Engineer: The design is a 77-residue minibinder against the endoribonuclease YbeY from Bacillota.

Target: MSIVITVQNVEVSEQLLAVAEKAALEALRRFGDAGAEVSLLITDEELIRELNRTWRGVDAPTDVLSFSLLEGEDGPPVEEPEQGAEPESGQGAEQLPVLLGDVVISLPRVYRQAAEYGHTVEREMAFLTVHGVLHLLGFGHDSAEERSIMRESEEAVLSGIGYSRQGD

Starting design: MLKLIKIKDFFKDFPFLSLYLYVYRRFIPDKGYVLKNSIDEKEKIGDFVSGIMEVRVYKDGKLVKIYRFKFKARIYN

Predicted complex (target, then binder):
């Protein structure tokens, strides 16, 4: 299991990055596979708004987006260059991680929602990270049953890393 | 383990950061590599998106490898 964090257009403390990593790893530990990899992007409102517009057709900011890759078992196809370039050296089927996809978090929304809900910033970062990763793992909230299951699963992960529903 | 990567000018090609980073990690420790990516044949149906992501690898200005990812993804918020 691995988490790759990218930061763009914002400054994120080492502590807050560690919270995001811990939350993502716990979600994968509980509900994911051993070989799973998640990409997490922490960014500003303008970039996440652009992504929301481009990929969902919604021209508005949002707190989190998940892009869940659906063909992870087959993995992305790797094609050979047309010119006499060599095949990628070092490649092997056993070296490919299971790429679950990408979670994008708006840092300004983390701060704003933490203040609005009366949580720490760390708790809000953990929540949005868990929420996004559970979507990569196939959790949805289109129905009342799905929402209930997802909420319970989020709470289980958050409690496991010290962020109960009570917050603090 | 925390793996922090700062990538300039990549944001346009999300959600393919995971795919891009797969290629990135194979080459970037070595000097002289440059990666260029693009998305082609993008299509959206409801919450599902698909397309072709291409990552081109250059060594000292010469194209040496092309990765093409046929992807399908579901988008959530």
């Amino acid at each position: 299991m691995s988490i790759v964090i990218t930061v763009q257009n914002v400054e994120v403390s080492e502590q807050l990055l560690a919270v995001a990593e811990k939350a993502a790893l716990e979600a994968l530990r509980r509900f994911g596979d051993a070989g799973a990899e998640v990409s997490l992007l922490i960014t500003d409102e303008e970039l996440i708004r652009e992504l929301n517009r481009t990929w969902r057709g919604v021209d508005a900011p949002t707190d989190v987006l998940s892009f869940s890759l659906l063909e992870g078992e087959d993995g992305p196809p790797v094609e050979e260059p047309e010119q006499g370039a060599e095949p990628e050296s070092g490649q092997g089927a056993e070296q490919l991680p299971v790429l679950l996809g990408d979670v994008v978090i708006s840092l300004p929304r983390v701060y704003r929602q933490a203040a609005e809900y009366g949580h720490t910033v760390e708790r809000e970062m953990a929540f949005l990270t868990v929420h996004g990763v559970l979507h990569l793992l196939g959790f949805g909230h289109d129905s009342a049953e799905e929402r209930s299951i997802m909420r319970e699963s989020e709470e289980a992960v958050l409690s496991g890393i010290g962020y109960s529903r009570q917050g603090d | 383990m925390l793996k922090l990567i700062k990538i300039k000018d990549f944001f346009k090609d999300f959600p393919f950061l995971s795919l891009y980073l797969y290629v990135y990690r194979r080459f970037i420790p070595d000097k002289g590599y440059v990666l260029k990516n693009s998305i082609d044949e993008k299509e959206k149906i409801g919450d599902f998106v698909s397309g072709i992501m291409e990552v081109r690898v250059y060594k000292d200005g010469k194209l040496v490898k092309i990765y093409r990812f046929k992807f399908k993804a579901r988008i959530y918020n």

How does it sit?

Analyst: All structures and binding effects here are computed, not measured. The binder's first strand pairs with the target's strand at Ile5, and its last strand runs along target Ser66 to Leu70. Binder Pro15 and Phe16 lie in a loop against target Trp55, and the following helix reaches target Val4, Pro97 and Asp102.

Engineer: Is the interaction likely to be reinforced by K3Q with L19I?

Analyst: No, likely left as is. Binder Gln3 keeps the lysine's backbone hydrogen bond to target Ile5, adds one to target Ile3 and rests against target Val4. Binder position 19 meets target Leu69 as either isomer. Binder Ile7 loses its hydrogen bond to target Gln8, perhaps offsetting the gains. The starting design remains the baseline.

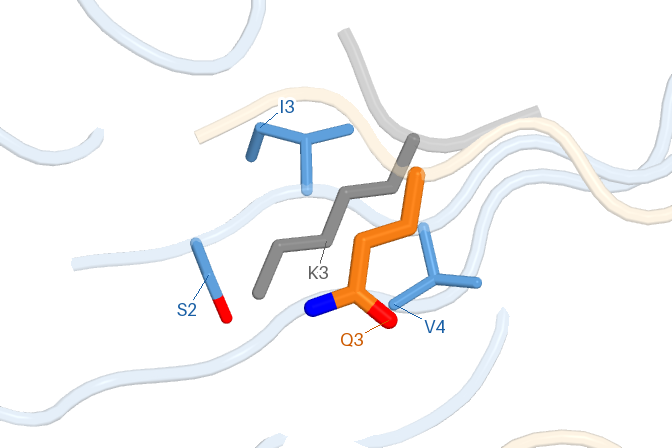
K3Q beside target Ser2, Ile3 and Val4, with the old side chain gray, the new one orange and target residues blue. Throughout, dashed lines are the polar contacts of just the one model drawn; the text follows the consensus of the predictions, so the two can differ.

Engineer: Is the Y76F, N77Y variant predicted to bind more strongly?

Analyst: No, it appears comparable, so the baseline stands. Binder Phe76 keeps the tyrosine's contacts with target Ser66, Ser68 and His135, suggesting the hydroxyl adds little. Binder Tyr77 still leans on target Arg56 but lacks the backbone hydrogen bond to target His131.

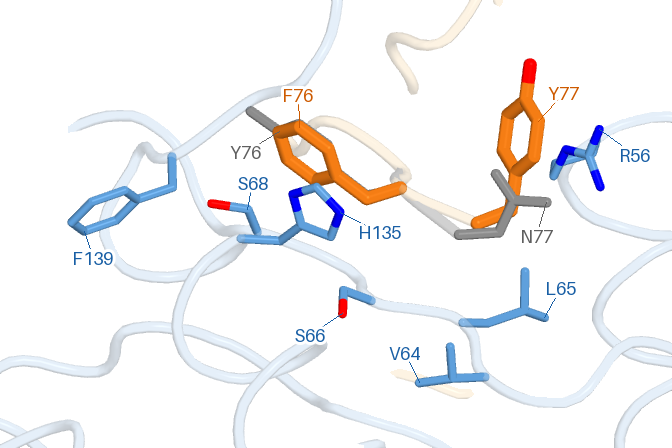
Y76F and N77Y near target Arg56, Ser66, Ser68 and His135.

Engineer: Any predicted binding penalty from L19M with R74L?

Analyst: None, and no bonus either, so neither is kept. Binder Met19 leaves target Leu69 and only grazes target Leu99. Binder Leu74 gives up the salt bridge to target Asp142 but keeps its backbone bond to target Ser68. A new bridge between binder Asp47 and target Arg56 may compensate.

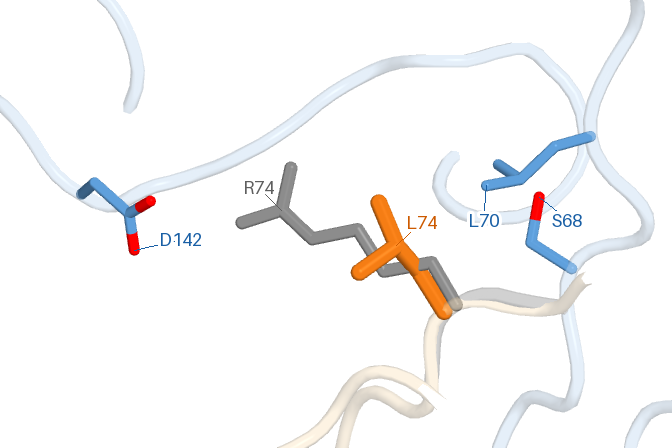
R74L with target Ser68, Leu70 and Asp142.

Engineer: Tell me whether K3I with P15A leaves predicted binding better or worse than the baseline.

Analyst: Better, and this becomes the baseline. Binder Ile3, a residue well suited to strands, adds a backbone bond to target Ile3 and contact with target Val4, while binder Met1 joins the pairing. Binder Ala15 touches target Trp55 and Phe67 as proline does, and neighboring Phe14 now reaches target Gln8 and Leu47. Gln3 makes the same contacts as Ile3 without an overall gain, so those alone may not explain the result.

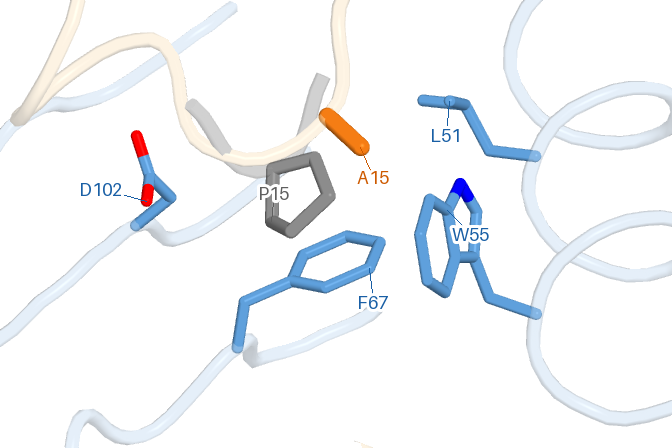
P15A among target Leu51, Trp55, Phe67 and Asp102.

Engineer: Statement: L21G, Y22L and I66T together would impair recognition of the target. True?

Analyst: Not true; recognition is predicted to improve, and all three carry forward. In the binder's helix, Gly21 gives up the leucine's contact with target Val4, while Leu22 trades the tyrosine's contact with target Leu96 for target Pro97 and Leu99. Binder Ile5 now reaches target Val4, so the smaller residues may let the surfaces settle together. On the binder's last strand, Thr66 loses only glancing contacts. No single substitution can be credited.

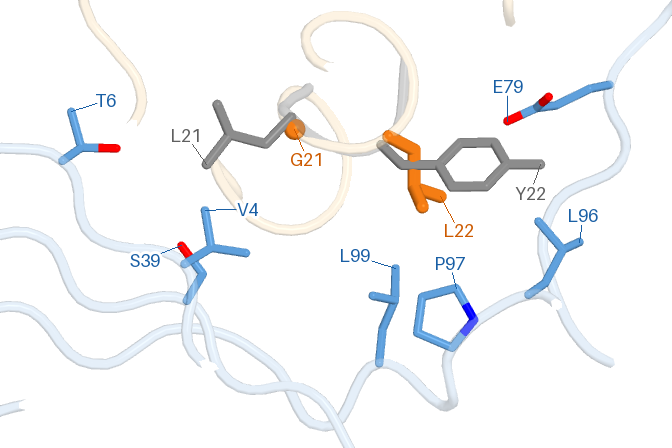
Y22L and L21G near target Val4, Leu96, Pro97 and Leu99.

Engineer: Is the interaction likely to be reinforced by L4F with E54D?

Analyst: Yes, likely reinforced, giving a new baseline. In the first strand, binder Leu4 at this stage contacts target Ile5, whereas Phe4 also reaches target Leu17. Binder position 54 has no lasting contact either way. The larger ring covering more hydrophobic surface is the plausible cause, though it isn't tested alone.

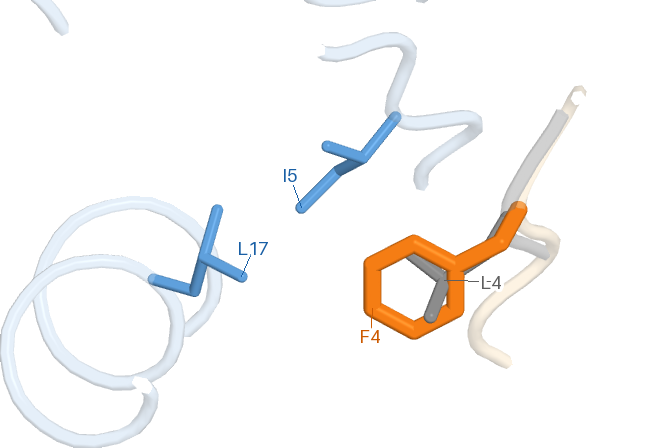
L4F against target Ile5 and Leu17.

Engineer: Is the I7H, A73I variant predicted to bind more strongly?

Analyst: No, it appears to bind much more weakly and is dropped. Binder His7 loses the isoleucine's contact with target Thr6 and only brushes target Gln8. Binder Ile73 adds target Trp55 and Ser68 to the alanine's contact with target Leu69, but binder Phe16 loses that leucine and binder Phe14 loses target Gln8 and Leu47. Extra bulk on the last strand may displace the loop.

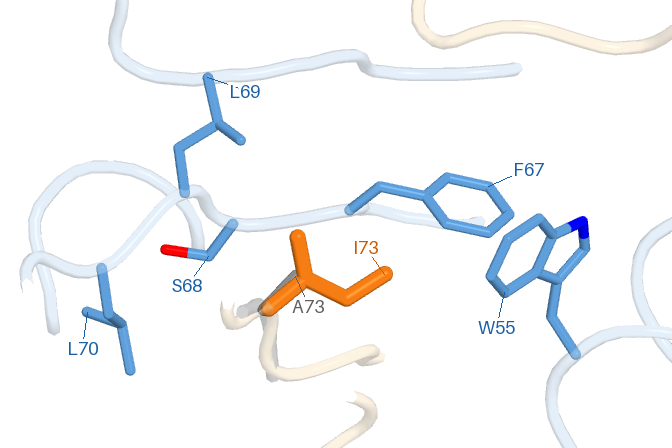
A73I beside target Trp55, Ser68 and Leu69.

Engineer: Any predicted binding penalty from L2V, F48W and A73G?

Analyst: Yes, a large one, so the baseline holds. The shorter binder Val2 retains target Ile5 and Glu21 but loses target Ile3. Binder Trp48 meets target Leu70 just as phenylalanine does. Binder Gly73, lacking alanine's methyl, hardly reaches target Leu69 and may loosen the strand. Position 73 may need a small side chain, though both of its replacements come with other substitutions.

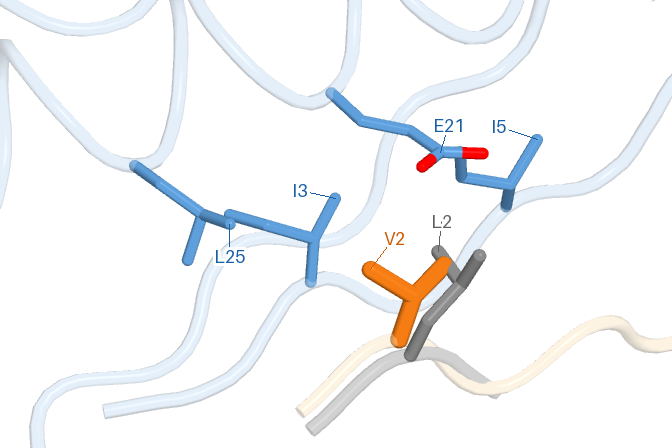
L2V with target Ile3, Ile5, Glu21 and Leu25.

Engineer: Tell me whether I5K, I28Q and K65R leave predicted binding better or worse than the baseline.

Analyst: Worse, so they are set aside. Binder Lys5 loses the isoleucine's contact with target Val4 and its backbone bond to target Ile5, and binder Met1 comes unpaired too, suggesting a frayed strand. Binder Arg65 keeps the positive charge but not the salt bridge to target Glu88. Binder position 28 stays clear of the target.

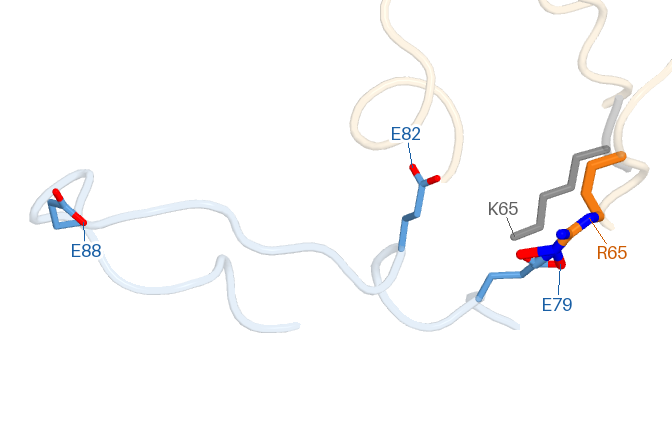
K65R near target Glu79, Glu82 and Glu88.

Engineer: Statement: F4I with F14H would impair recognition. True?

Analyst: True, recognition is predicted to be impaired, and neither is kept. Binder Ile4 only skims target Ile5 and Leu17, which the ring covers, consistent with the earlier gain involving L4F. Binder His14 still meets target Gln8 and Leu47, though its more polar ring may suit the leucine less. New backbone bonds to target Val7 and Gln8 don't rescue the variant.

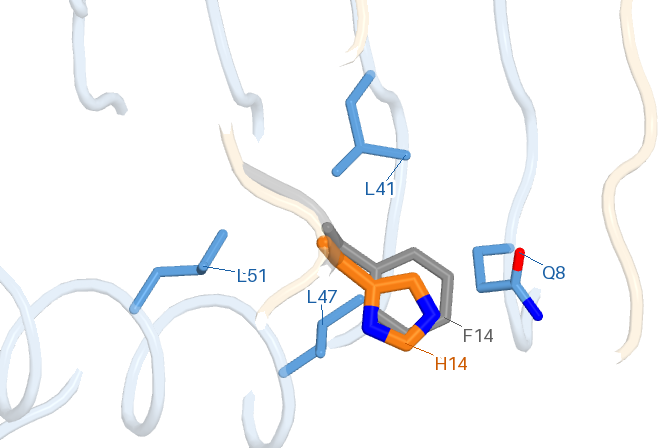
F14H among target Gln8, Leu41, Leu47 and Leu51.

Engineer: Is the interaction likely to be reinforced by I5F, F16Y and R26K?

Analyst: No, likely undermined badly, so the baseline stays. Binder Phe5 preserves the isoleucine's contacts. Binder Tyr16 keeps target Trp55 and Phe67 but loses target Leu69, perhaps because the hydroxyl fits poorly in that hydrophobic patch. In the helix, binder Lys26 loses the arginine's salt bridge to target Glu88. These changes don't clearly account for so large a drop.

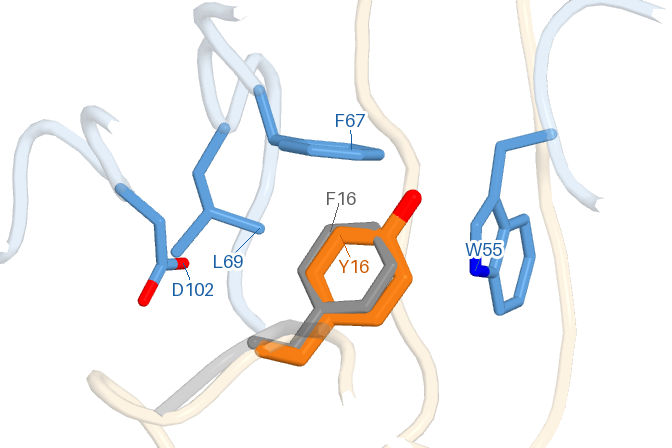
F16Y beside target Trp55, Phe67, Leu69 and Asp102.

Engineer: Is the L2F, F16E, R74K variant predicted to bind more strongly?

Analyst: No, it appears to bind far more weakly and is discarded. Binder Glu16 loses target Trp55, Phe67 and Leu69 altogether, as one might expect of a charge facing hydrophobic groups. Binder Phe2 loses target Ile3, and binder Lys74 loses the bridge to target Asp142. That bridge also vanishes in the R74L variant without a net cost, which points more toward the other substitutions.

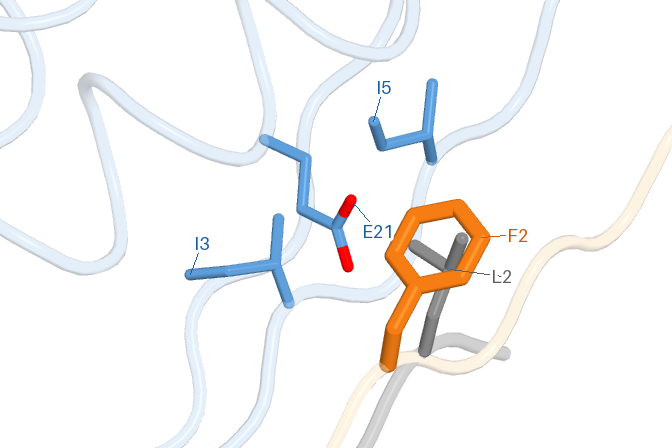
L2F against target Ile3, Ile5 and Glu21.

Engineer: Any predicted binding penalty from F16L with R68K?

Analyst: Yes, a penalty, leaving the baseline in place. Binder Leu16 holds target Trp55 but not Phe67 or Leu69. On the binder's last strand, Lys68 loses only the arginine's faint touch on target Pro77. That suggests hydrophobicity at position 16 isn't enough without the ring's reach.

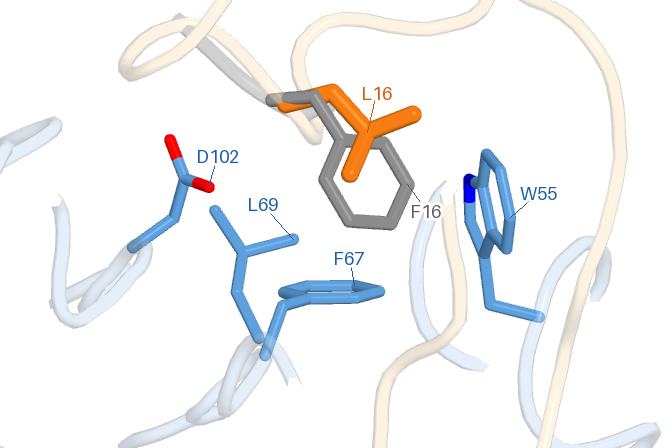
F16L with target Trp55, Phe67, Leu69 and Asp102.

Engineer: Tell me whether F27Y with S50T leaves predicted binding better or worse than the baseline.

Analyst: Worse, so neither carries forward. At the helix end, binder Tyr27 rests on target Pro87, where phenylalanine only grazes target Glu88. Binder Thr50, in a strand, loses the serine's marginal contact with target Trp55. These small shifts don't explain the decline.

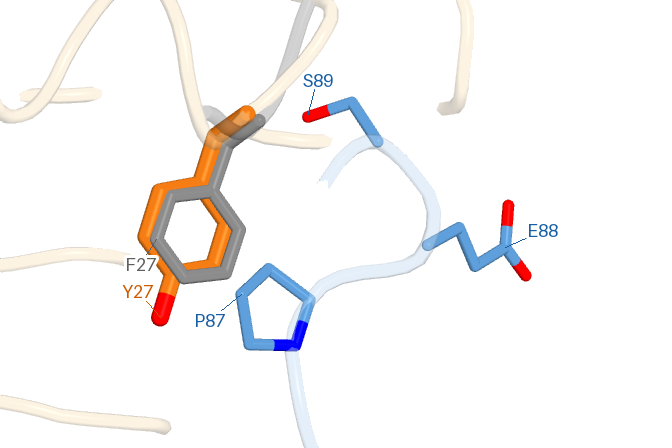
F27Y near target Pro87, Glu88 and Ser89.

Engineer: Statement: K59S with N77V would impair recognition. True?

Analyst: Not true; predicted recognition stays steady, as does the baseline. Binder position 59 is off the interface. The binder's terminal Val77 keeps contact with target Arg56 and the backbone bond to target His131, adding one to target His135. Backbone bonds don't require asparagine, and the similar result with tyrosine suggests a tolerant position.

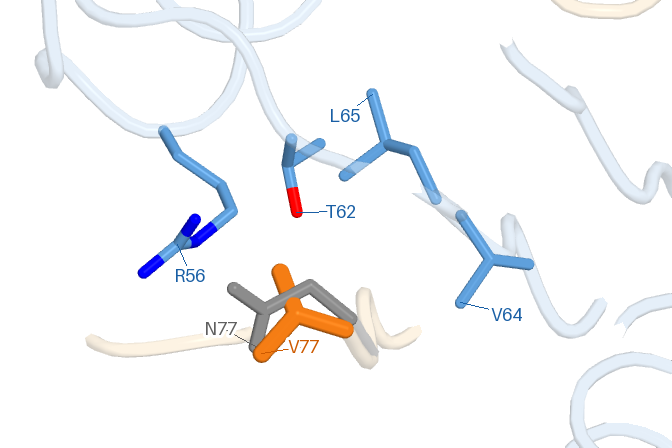
N77V beside target Arg56, Thr62, Val64 and Leu65.

Engineer: Is the interaction likely to be reinforced by F16V with K70Y?

Analyst: No, likely undermined severely, and the pair is dropped. Binder Val16 loses target Trp55 and Phe67 and merely brushes target Leu69 and Asp102. Binder position 70, on the last strand, has no lasting contact before or after. The likeliest cause is that valine is too short to fill the ring's space.

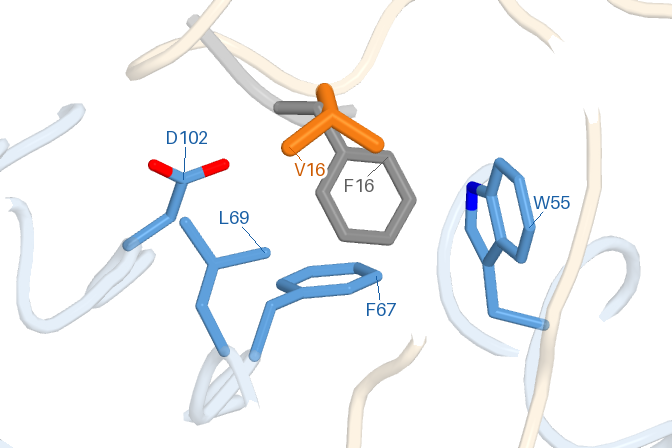
F16V among target Trp55, Phe67, Leu69 and Asp102.

Engineer: Is the F16I, K65I variant predicted to bind more strongly?

Analyst: No, it appears to bind much more weakly, so the baseline remains. Binder Ile16, like valine, only skims target Leu69 and Asp102, and binder Phe14 loses target Gln8 and Leu47. Binder Ile65 trades the bridge to target Glu88 for contact with target Pro81. Leucine at 16 keeps target Trp55 and its variant suffers less, so branching next to the backbone may fit especially poorly.

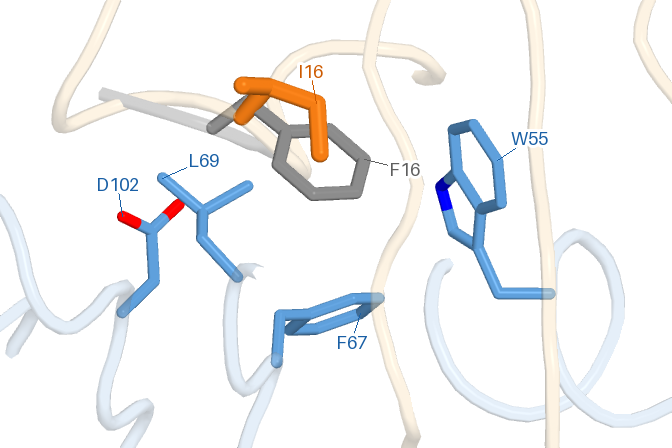
F16I near target Trp55, Phe67, Leu69 and Asp102.

Engineer: Any predicted binding penalty from L2K, L19Q and I39L?

Analyst: Yes, a large one, and none is kept. The variant can't be placed reliably on the target, so its contacts are unknown. In the baseline, binder Leu2 meets target Ile3, Ile5 and Glu21, binder Leu19 lightly touches target Leu69 and Leu99, and binder Ile39 lies against target Trp55. Putting charged or polar groups by hydrophobic surfaces could be responsible, but that is conjecture.

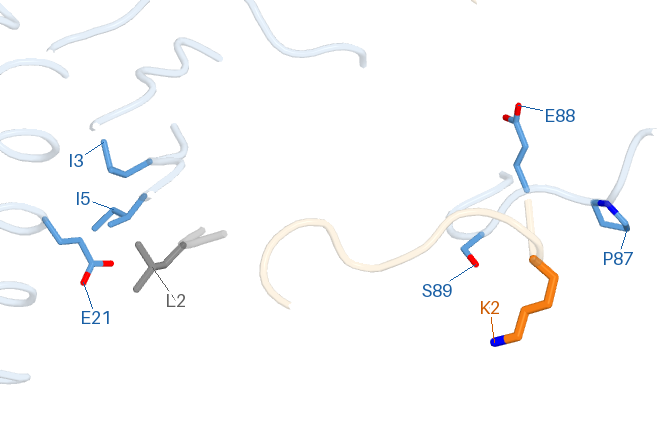
L2K, with the variant laid onto the baseline's pose, showing target Ile3, Ile5 and Glu21 and also Pro87 to Ser89.

Engineer: Which design comes out best overall?

Analyst: The one carrying K3I, L4F, P15A, L21G, Y22L, E54D and I66T. It is predicted to bind far better than the starting design, with a confidently modelled interface.

Final design: MLIFIKIKDFFKDFAFLSLYGLVYRRFIPDKGYVLKNSIDEKEKIGDFVSGIMDVRVYKDGKLVKTYRFKFKARIYN

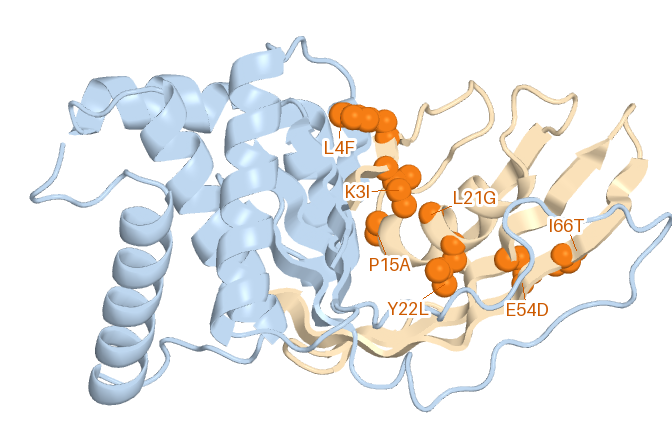
The whole final complex, with the target pale blue, the binder pale orange and side chains that differ from the start as orange spheres.

Engineer: What does this target want from a binder?

Analyst: The predictions favor two paired strands with hydrophobic contacts between them, though grouped substitutions make each preference an inference. On the binder's first strand, they favor Leu2, Ile3, Phe4 and Ile5, covering target Ile3 to Ile5 and Leu17. On its last, they favor backbone pairing with target Ser66, Ser68 and Leu70, with a small alanine at binder position 73.

The most consistent preference is binder Phe16, spanning target Trp55, Phe67 and Leu69: every variant replacing it is predicted to bind more weakly. The favored design also has binder Phe14 against target Leu47, a small Ala15, and Leu22 against target Pro97 and Leu99. Binder Arg26 and Lys65 supply positive charge for target Glu88, while binder positions 74, 76 and 77 tolerate some change.

The predictions argue against lysine at binder positions 2 and 5, other sizes at 2 and 73, a smaller side chain at 4, and polar, charged or aliphatic replacements for the ring at 16.